# Mutating a nanobody against a Nocardia PNPLA protein

The target was a PNPLA domain-containing protein from Nocardia, possibly a single domain of it.

Target sequence: MVNDGRAVVLGPGGVVGTAWLLGVAEGLRRNGIELADADLLVGTSAGAIVGALLADGRDLAAHAEPPTAAGPAPQVDPVVTAQVLELLSGPDAATAWPRVAELALSASTGPERLRVEGLKAMVGEGDWPHPQLLIPTVDIHSGAPKVWRGTEGVPVHLVITASTAMPGMAAPVTIDGRRYVDGALRNGSNADLAEGMSTLVLIEPLAHLFATKMPSSVQRVARIVPDPVALDIFGPDLNDGSAWTAVFGTGLRQGKGAADEIRSIWA

Starting nanobody, numbered sequentially along the chain: EVQLVESGGGVVQPGGSLRLSCVASRIKYIMYLAAWYRQTPGNQRDWLATITGTGAIVYADSVKGRFTVSRDNAKNTVYLQMNSLRPEDTALYYCRDVLRNYWGQGTLVTVSS

Predicted complex (target, then binder):
Amino acid sequence: MVNDGRAVVLGPGGVVGTAWLLGVAEGLRRNGIELADADLLVGTSAGAIVGALLADGRDLAAHAEPPTAAGPAPQVDPVVTAQVLELLSGPDAATAWPRVAELALSASTGPERLRVEGLKAMVGEGDWPHPQLLIPTVDIHSGAPKVWRGTEGVPVHLVITASTAMPGMAAPVTIDGRRYVDGALRNGSNADLAEGMSTLVLIEPLAHLFATKMPSSVQRVARIVPDPVALDIFGPDLNDGSAWTAVFGTGLRQGKGAADEIRSIWA
Amino acid sequence: EVQLVESGGGVVQPGGSLRLSCVASRIKYIMYLAAWYRQTPGNQRDWLATITGTGAIVYADSVKGRFTVSRDNAKNTVYLQMNSLRPEDTALYYCRDVLRNYWGQGTLVTVSS
């Protein structure tokens, strides 16, 4: 017998995916669907930001405008990202993590502390907002996944910063003497963490780039992905903050459009 | 399904130039990270260059100064301009959509006198 519980899984997406997820969640909220009513929220990368805001009962419409930048635009090293993804998709992925760590730590990216402050400003500082929230990360040195659930005594904004740290795009994040990176490197949107739930709402800003394996227990699923209009607005740079307001707006439209489908499985 | 198709390979004398193209088969397809590789028989594929969706580029040391990459997002195309070609540049050249992990079929470049 599977659990008759409800799960929400929020996938990775960069800056534009964060804005889109916020818009979708707000559009659903305006149409009577509160994603925070789920028994389980799994937030990966962009989804960790939005999952935490949902779990904390925050006003999502307050984020319709891009966050104010406190410092210079982040440096990125796309060669490192490509090399890491090549290593982790190859036949020796299980033994690649020492090399992945070397690449990620050598990358020319912005300072770790600046990103921590930026995420703190966006999601607030302090305690884990609710036990429903799971945030996946990966230990860069071992490749061992760490799924954070709030029992660890670590501020949520620090875990979110780690979950959003794709090698080559952001520095690995230090938590209690270990270095962590983006939870997408565990299992994409990490929908497997919804195993045991019967209902799943899966919202994936990067579904056009990555496939997702469904948990075997899920009997009812609604999947929201960017439609062609949203993809045009996303543009060629997932980290383009100038697109934020337009991306939020198209997310709002898609959330409204998905409300009836989700309602049909949400009871 | 999207296919990546490389073209522009051929036979050229040492010191010559070739321009390779990589075209994605689907309209409005964005390669957020596109890369060029080459492979000689019996060896692993060698990375040559990576270009982002906004046109930022990084080159391998072995080709820096001789090869340049560009893109035309309206045409879903990435280019590799190869100058001052040497016999050791003889290889099968591949483009890759890095995030989706799609590879083209390759185009053969032969540099011989």

Every structure here was predicted, and every binding outcome was inferred from those predictions rather than measured.

## Step 1: Arg100→Lys

Arg100, in the binder's CDR3, hydrogen-bonded to the backbone of target His208 and lay against target Leu209. The Arg100→Lys variant showed reduced predicted binding compared with its parent, the best design so far, which here was the starting nanobody.

The variant could not be placed reliably on the target. Lysine keeps the positive charge but is shorter and lacks arginine's flat guanidinium group, so charge alone was probably not enough. The parent was retained.

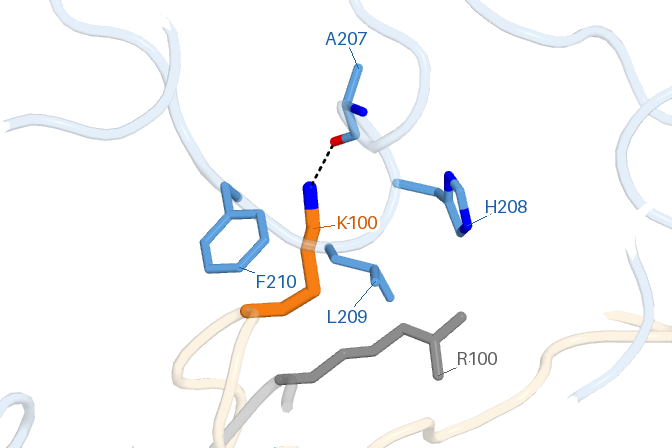
Arg100→Lys near target His208 and Leu209, with the old side chain in gray, the new one in orange and target residues in blue. In every panel, a dashed line is a polar contact in that particular model; the text goes by what most predictions agree on, which may be fewer bonds.

## Step 2: Arg100→Asn

The same arginine, with its links to target His208 and Leu209, was replaced by a short, neutral amide. For the Arg100→Asn variant, the interface was predicted to bind far worse, and the mutation was discarded.

No dependable pose emerged. Asparagine can donate hydrogen bonds, but it probably could not reach the His208 backbone while also covering Leu209.

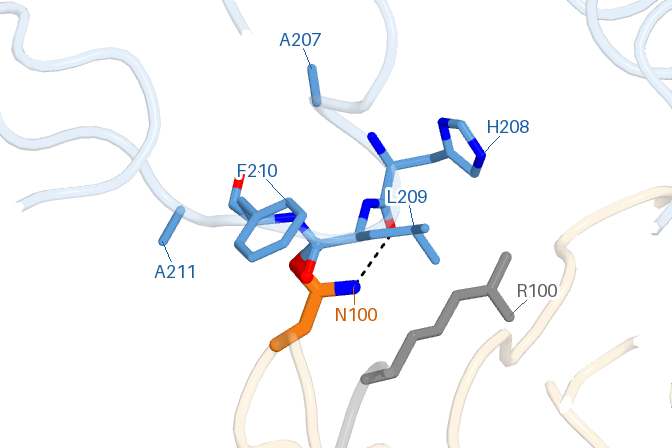
Arg100→Asn beside target residues Ala207 to Ala211.

## Step 3: Leu99→Trp

Leu99, also in the binder's CDR3, made a hydrophobic contact with target Leu209. The thing to know about Leu99→Trp is that it greatly weakened the predicted interaction, so leucine stayed.

The model left the binding mode uncertain. Tryptophan is largely nonpolar, as suits a leucine neighbor, but its fused rings may have been too bulky for the space.

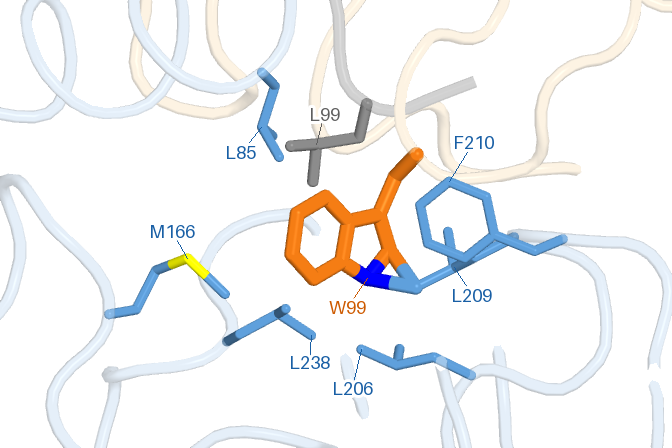
Leu99→Trp among target residues including Leu85, Leu209, Phe210 and Leu238.

## Step 4: Arg100→Leu

Here a purely nonpolar side chain replaced the binder arginine that touched target Leu209 and bonded to the His208 backbone. What Arg100→Leu did was sharply reduce predicted binding, and it was not kept.

The complex had no well-defined arrangement. Leucine might rest against Leu209, but its side chain cannot form hydrogen bonds. Together, the substitutions at position 100 suggested that arginine's long reach and broad donor group were both needed.

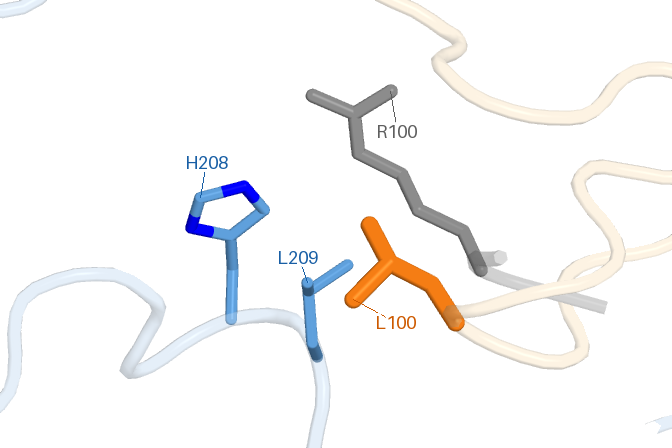
Arg100→Leu with target His208 and Leu209.

## Step 5: Arg96→Thr

Arg96, at the base of the binder's CDR3, leaned on the helical target residue Glu86 and formed a salt bridge with it. The Arg96→Thr variant was one to drop, as it was predicted to bind worse.

Its position on the target was unresolved. Threonine is short and uncharged, and probably could not span the gap to the helix.

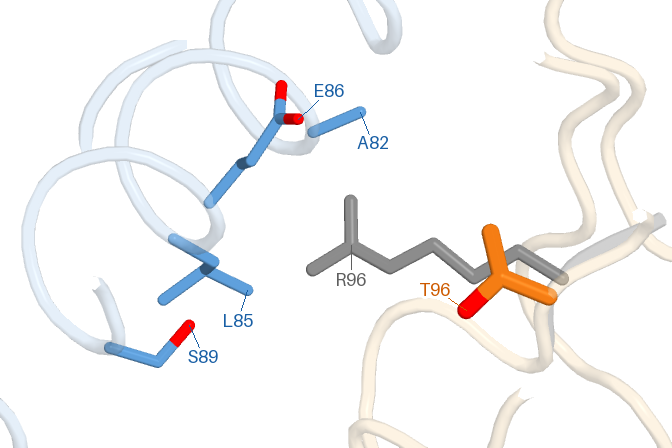
Arg96→Thr opposite target Ala82, Leu85, Glu86 and Ser89.

## Step 6: Gly53→Asp

Gly53, in the binder's CDR2, only grazed Pro236 in a target loop. With Gly53→Asp on the binder, predicted binding was far down against the parent, which was retained.

There was no trustworthy pose to inspect. Aspartate added a side chain where there had been none, which may have crowded the loop. Its negative charge could also have been unwelcome near target Asp237.

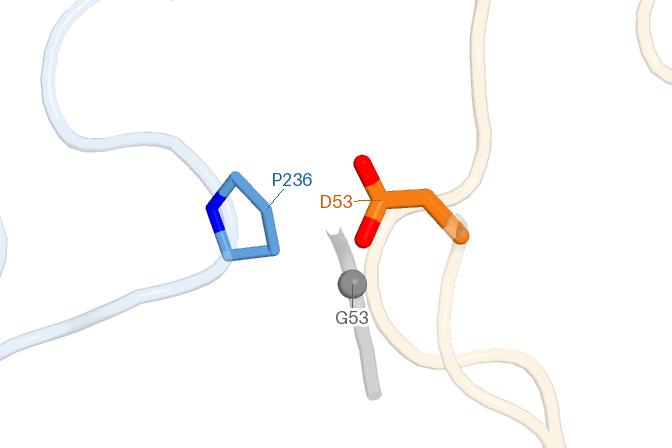
Gly53→Asp next to target Pro236.

## Step 7: Tyr32→His

Tyr32, in the binder's CDR1, nestled against target Leu209, Pro236 and Leu238 and hydrogen-bonded to the backbone of Gly235. The Tyr32→His variant showed greatly reduced predicted binding and was set aside.

The prediction did not settle on a convincing complex. Histidine is aromatic but smaller and more polar, so it probably neither filled this nonpolar site nor reached as far as the tyrosine hydroxyl.

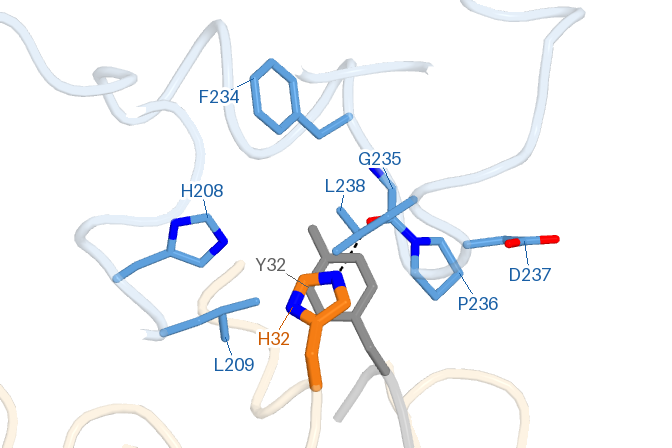
Tyr32→His with target His208, Leu209 and the stretch from Phe234 to Leu238.

## Step 8: Gly53→Phe

Binder Gly53, which just brushed target Pro236, was exchanged for a large aromatic residue. For the Gly53→Phe variant, the interface was predicted to bind far worse, so glycine remained.

The variant's docking was uncertain. Aromatic rings often stack well on proline, but there may have been no room for one. Since an uncharged residue also fared badly, charge could not be the whole explanation at this position.

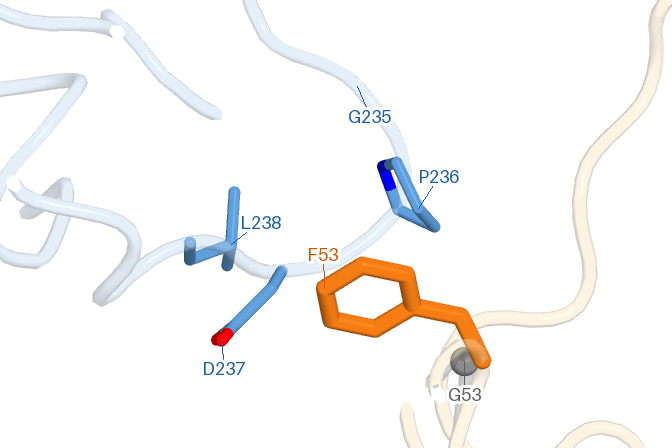
Gly53→Phe, laid onto the parent's pose, beside target Gly235, Pro236, Asp237 and Leu238.

## Step 9: Gly53→Pro

This step put a compact, rigid ring in place of the binder glycine that skimmed target Pro236. The point about Gly53→Pro is that it severely weakened the predicted interaction, and the parent stood.

No reliable placement was found. Proline restricts the backbone, whereas glycine allows angles that other residues disfavor. Acidic, aromatic and cyclic replacements had all cost heavily, suggesting that CDR2 needed glycine's small size, its conformational freedom, or both.

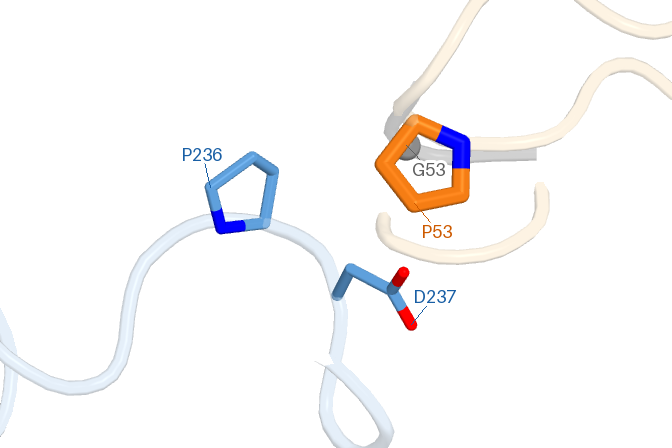
Gly53→Pro, laid onto the parent's pose, near target Pro236 and Asp237.

## Step 10: Leu99→Phe

Binder Leu99, whose contact was with target Leu209, was replaced by a residue with a single aromatic ring. What Leu99→Phe did was boost predicted binding, and this variant became the parent.

Phe99 kept the Leu209 contact and also reached target Leu85, while binder Tyr32 came to rest against target His208. The likely reason was size: phenylalanine covered more nonpolar surface than leucine without needing as much room as tryptophan.

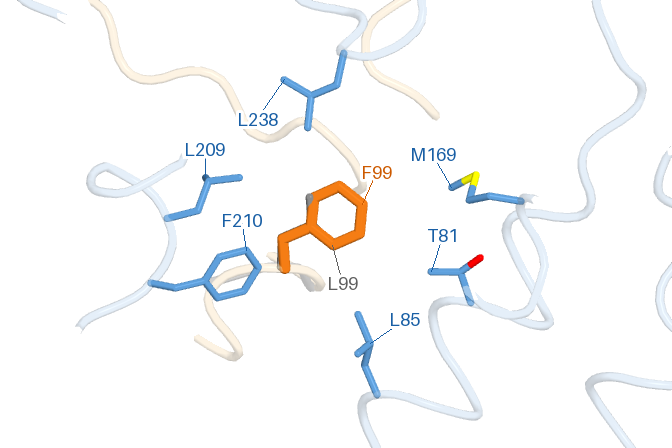
Leu99→Phe among target Thr81, Leu85, Met169, Leu209, Phe210 and Leu238.

## Step 11: Thr54→Asn

Thr54, in the binder's CDR2, sat against the target loop residue Asp237. The Thr54→Asn variant was a keeper, predicted to bind better, and it became the parent with Phe99 carried along.

Asn54 preserved that contact and added a hydrogen bond to Asp237, plausibly because its amide offered a donor farther from the backbone. Elsewhere, binder Phe99 traded target Leu209 for Thr81, and binder Arg96 lost its salt bridge to target Glu86. With the interface shifting in this way, the gain could not be assigned to the new bond alone.

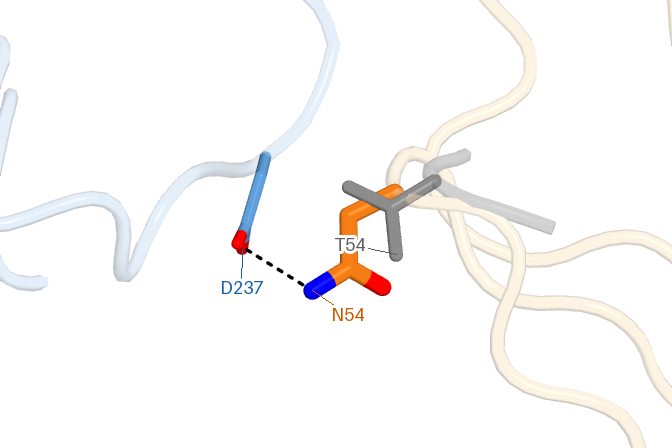
Thr54→Asn beside target Asp237.

## Step 12: Leu33→Tyr

Leu33, in the binder's CDR1, touched Pro78 and Thr81 on a target helix. With Leu33→Tyr on the binder, predicted binding was up against the parent, and the mutation was carried forward with Asn54 and Phe99.

Tyr33 held both contacts and extended to Met169 in a target loop. Binder Phe99 left target Thr81 and picked up Met169 and Leu238. Methionine's flexible, sulfur-containing side chain suits aromatic rings, so fuller hydrophobic packing probably explained the gain. Binder Asn54 lost its hydrogen bond to target Asp237, suggesting that this bond was dispensable.

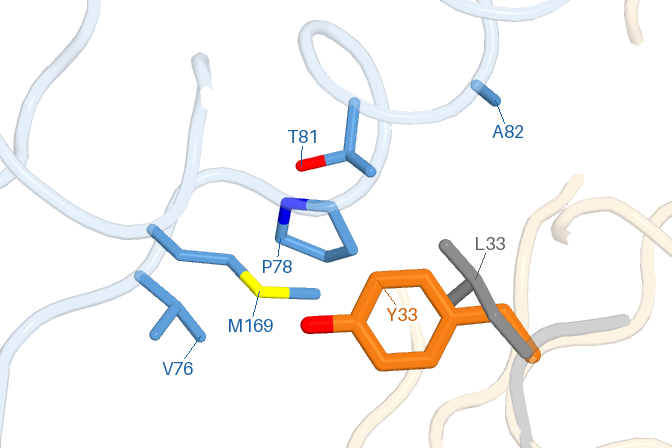
Leu33→Tyr with target Val76, Pro78, Thr81, Ala82 and Met169.

## Step 13: Arg96→Lys

In the current parent, binder Arg96 hydrogen-bonded to the backbone of target Ala82 and lay along Glu86. The Arg96→Lys variant showed reduced predicted binding and was not adopted.

Lys96 formed a salt bridge with Glu86 but lost both the backbone bond and the packing. A new charge pair was therefore no guarantee of improvement. Arginine's reach and flat end probably mattered more, consistent with the earlier threonine result.

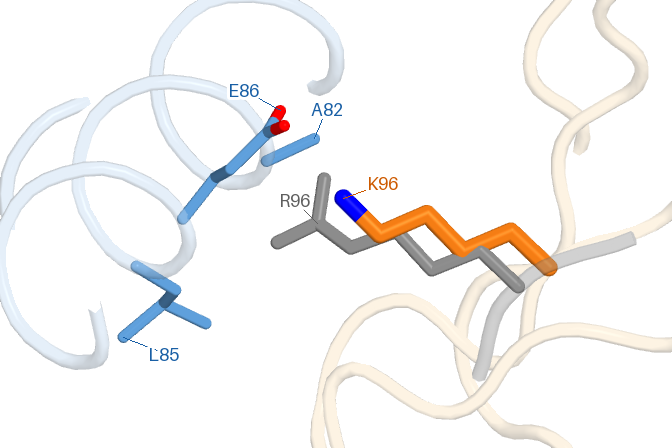
Arg96→Lys facing target Ala82, Leu85 and Glu86.

## Step 14: Arg96→Ser

Binder Arg96, spanning target Ala82 and Glu86, was cut back to a small polar residue. For the Arg96→Ser variant, the interface was predicted to bind far worse, so arginine stayed.

The binding mode could not be established. Serine presumably fell short of the helix, as threonine had. Those two were tested on different parents, so the sizes of their losses were not directly comparable.

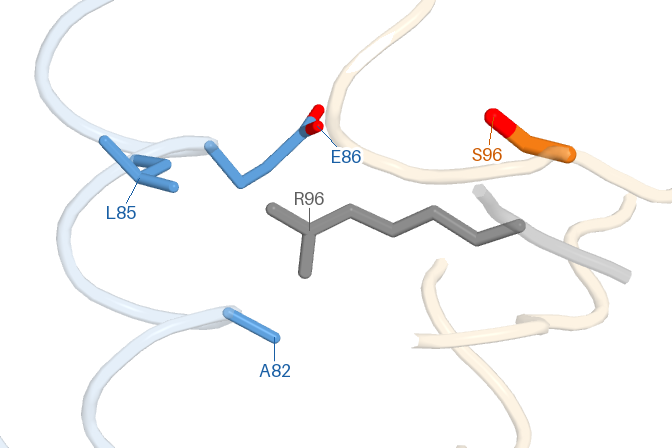
Arg96→Ser opposite target Ala82, Leu85 and Glu86.

## Step 15: Tyr32→Phe

Binder Tyr32 now hydrogen-bonded to target His208 and fitted against His208, Leu209, Pro236 and Leu238. The mutation removed only its hydroxyl. The thing to know about Tyr32→Phe is that it greatly weakened the predicted interaction, and it was rejected.

Phe32 still touched Pro236 and Leu238 but lost His208 and Leu209. Binder Phe99 regained target Thr81, which did not make up the difference. The hydroxyl probably anchored the ring in place. Taken with the histidine result, this suggested that the site needed both a full-sized ring and a polar tip.

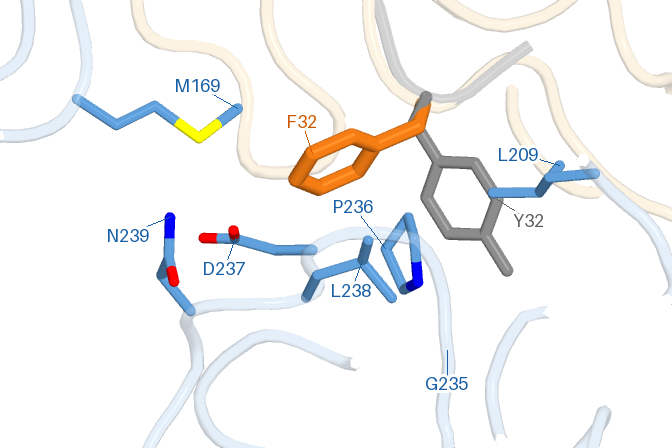
Tyr32→Phe with target Met169, Leu209 and the stretch from Gly235 to Asn239.

## The resulting design

The best design was the one from step 12, carrying Leu33→Tyr, Thr54→Asn and Leu99→Phe. It had a confidently modelled interface and was predicted to bind far better than the starting nanobody.

Final sequence: EVQLVESGGGVVQPGGSLRLSCVASRIKYIMYYAAWYRQTPGNQRDWLATITGNGAIVYADSVKGRFTVSRDNAKNTVYLQMNSLRPEDTALYYCRDVFRNYWGQGTLVTVSS

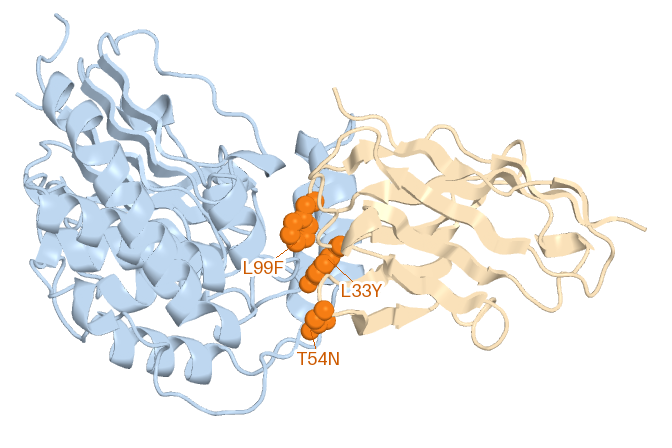
The whole final complex, with the target in pale blue, the binder in pale orange and the side chains that differ from the start as orange spheres.

## What this target wants from a binder

The predictions favored aromatic side chains over the target's nonpolar surface. Tyrosine at binder position 33 joined target Pro78 and Thr81 to Met169, and phenylalanine at 99 covered Leu85, Met169 and Leu238. At 32 they favored tyrosine specifically, hydrogen-bonded to target His208 with its ring among Leu209, Pro236 and Leu238.

They also favored arginine at binder positions 96 and 100, where each combined packing with a hydrogen bond to the target backbone, at Ala82 and His208 respectively. In CDR2, they preferred glycine at 53 and asparagine over threonine at 54, beside target Asp237. Other modelled contacts, such as binder Lys28 pairing with target Asp232 and binder Trp47 resting on target Val79, were never tested by mutation.

The changes to avoid, by these predictions, were replacing either arginine, even with lysine, adding a side chain at 53, removing the hydroxyl or shrinking the ring at 32, and enlarging 99 to tryptophan.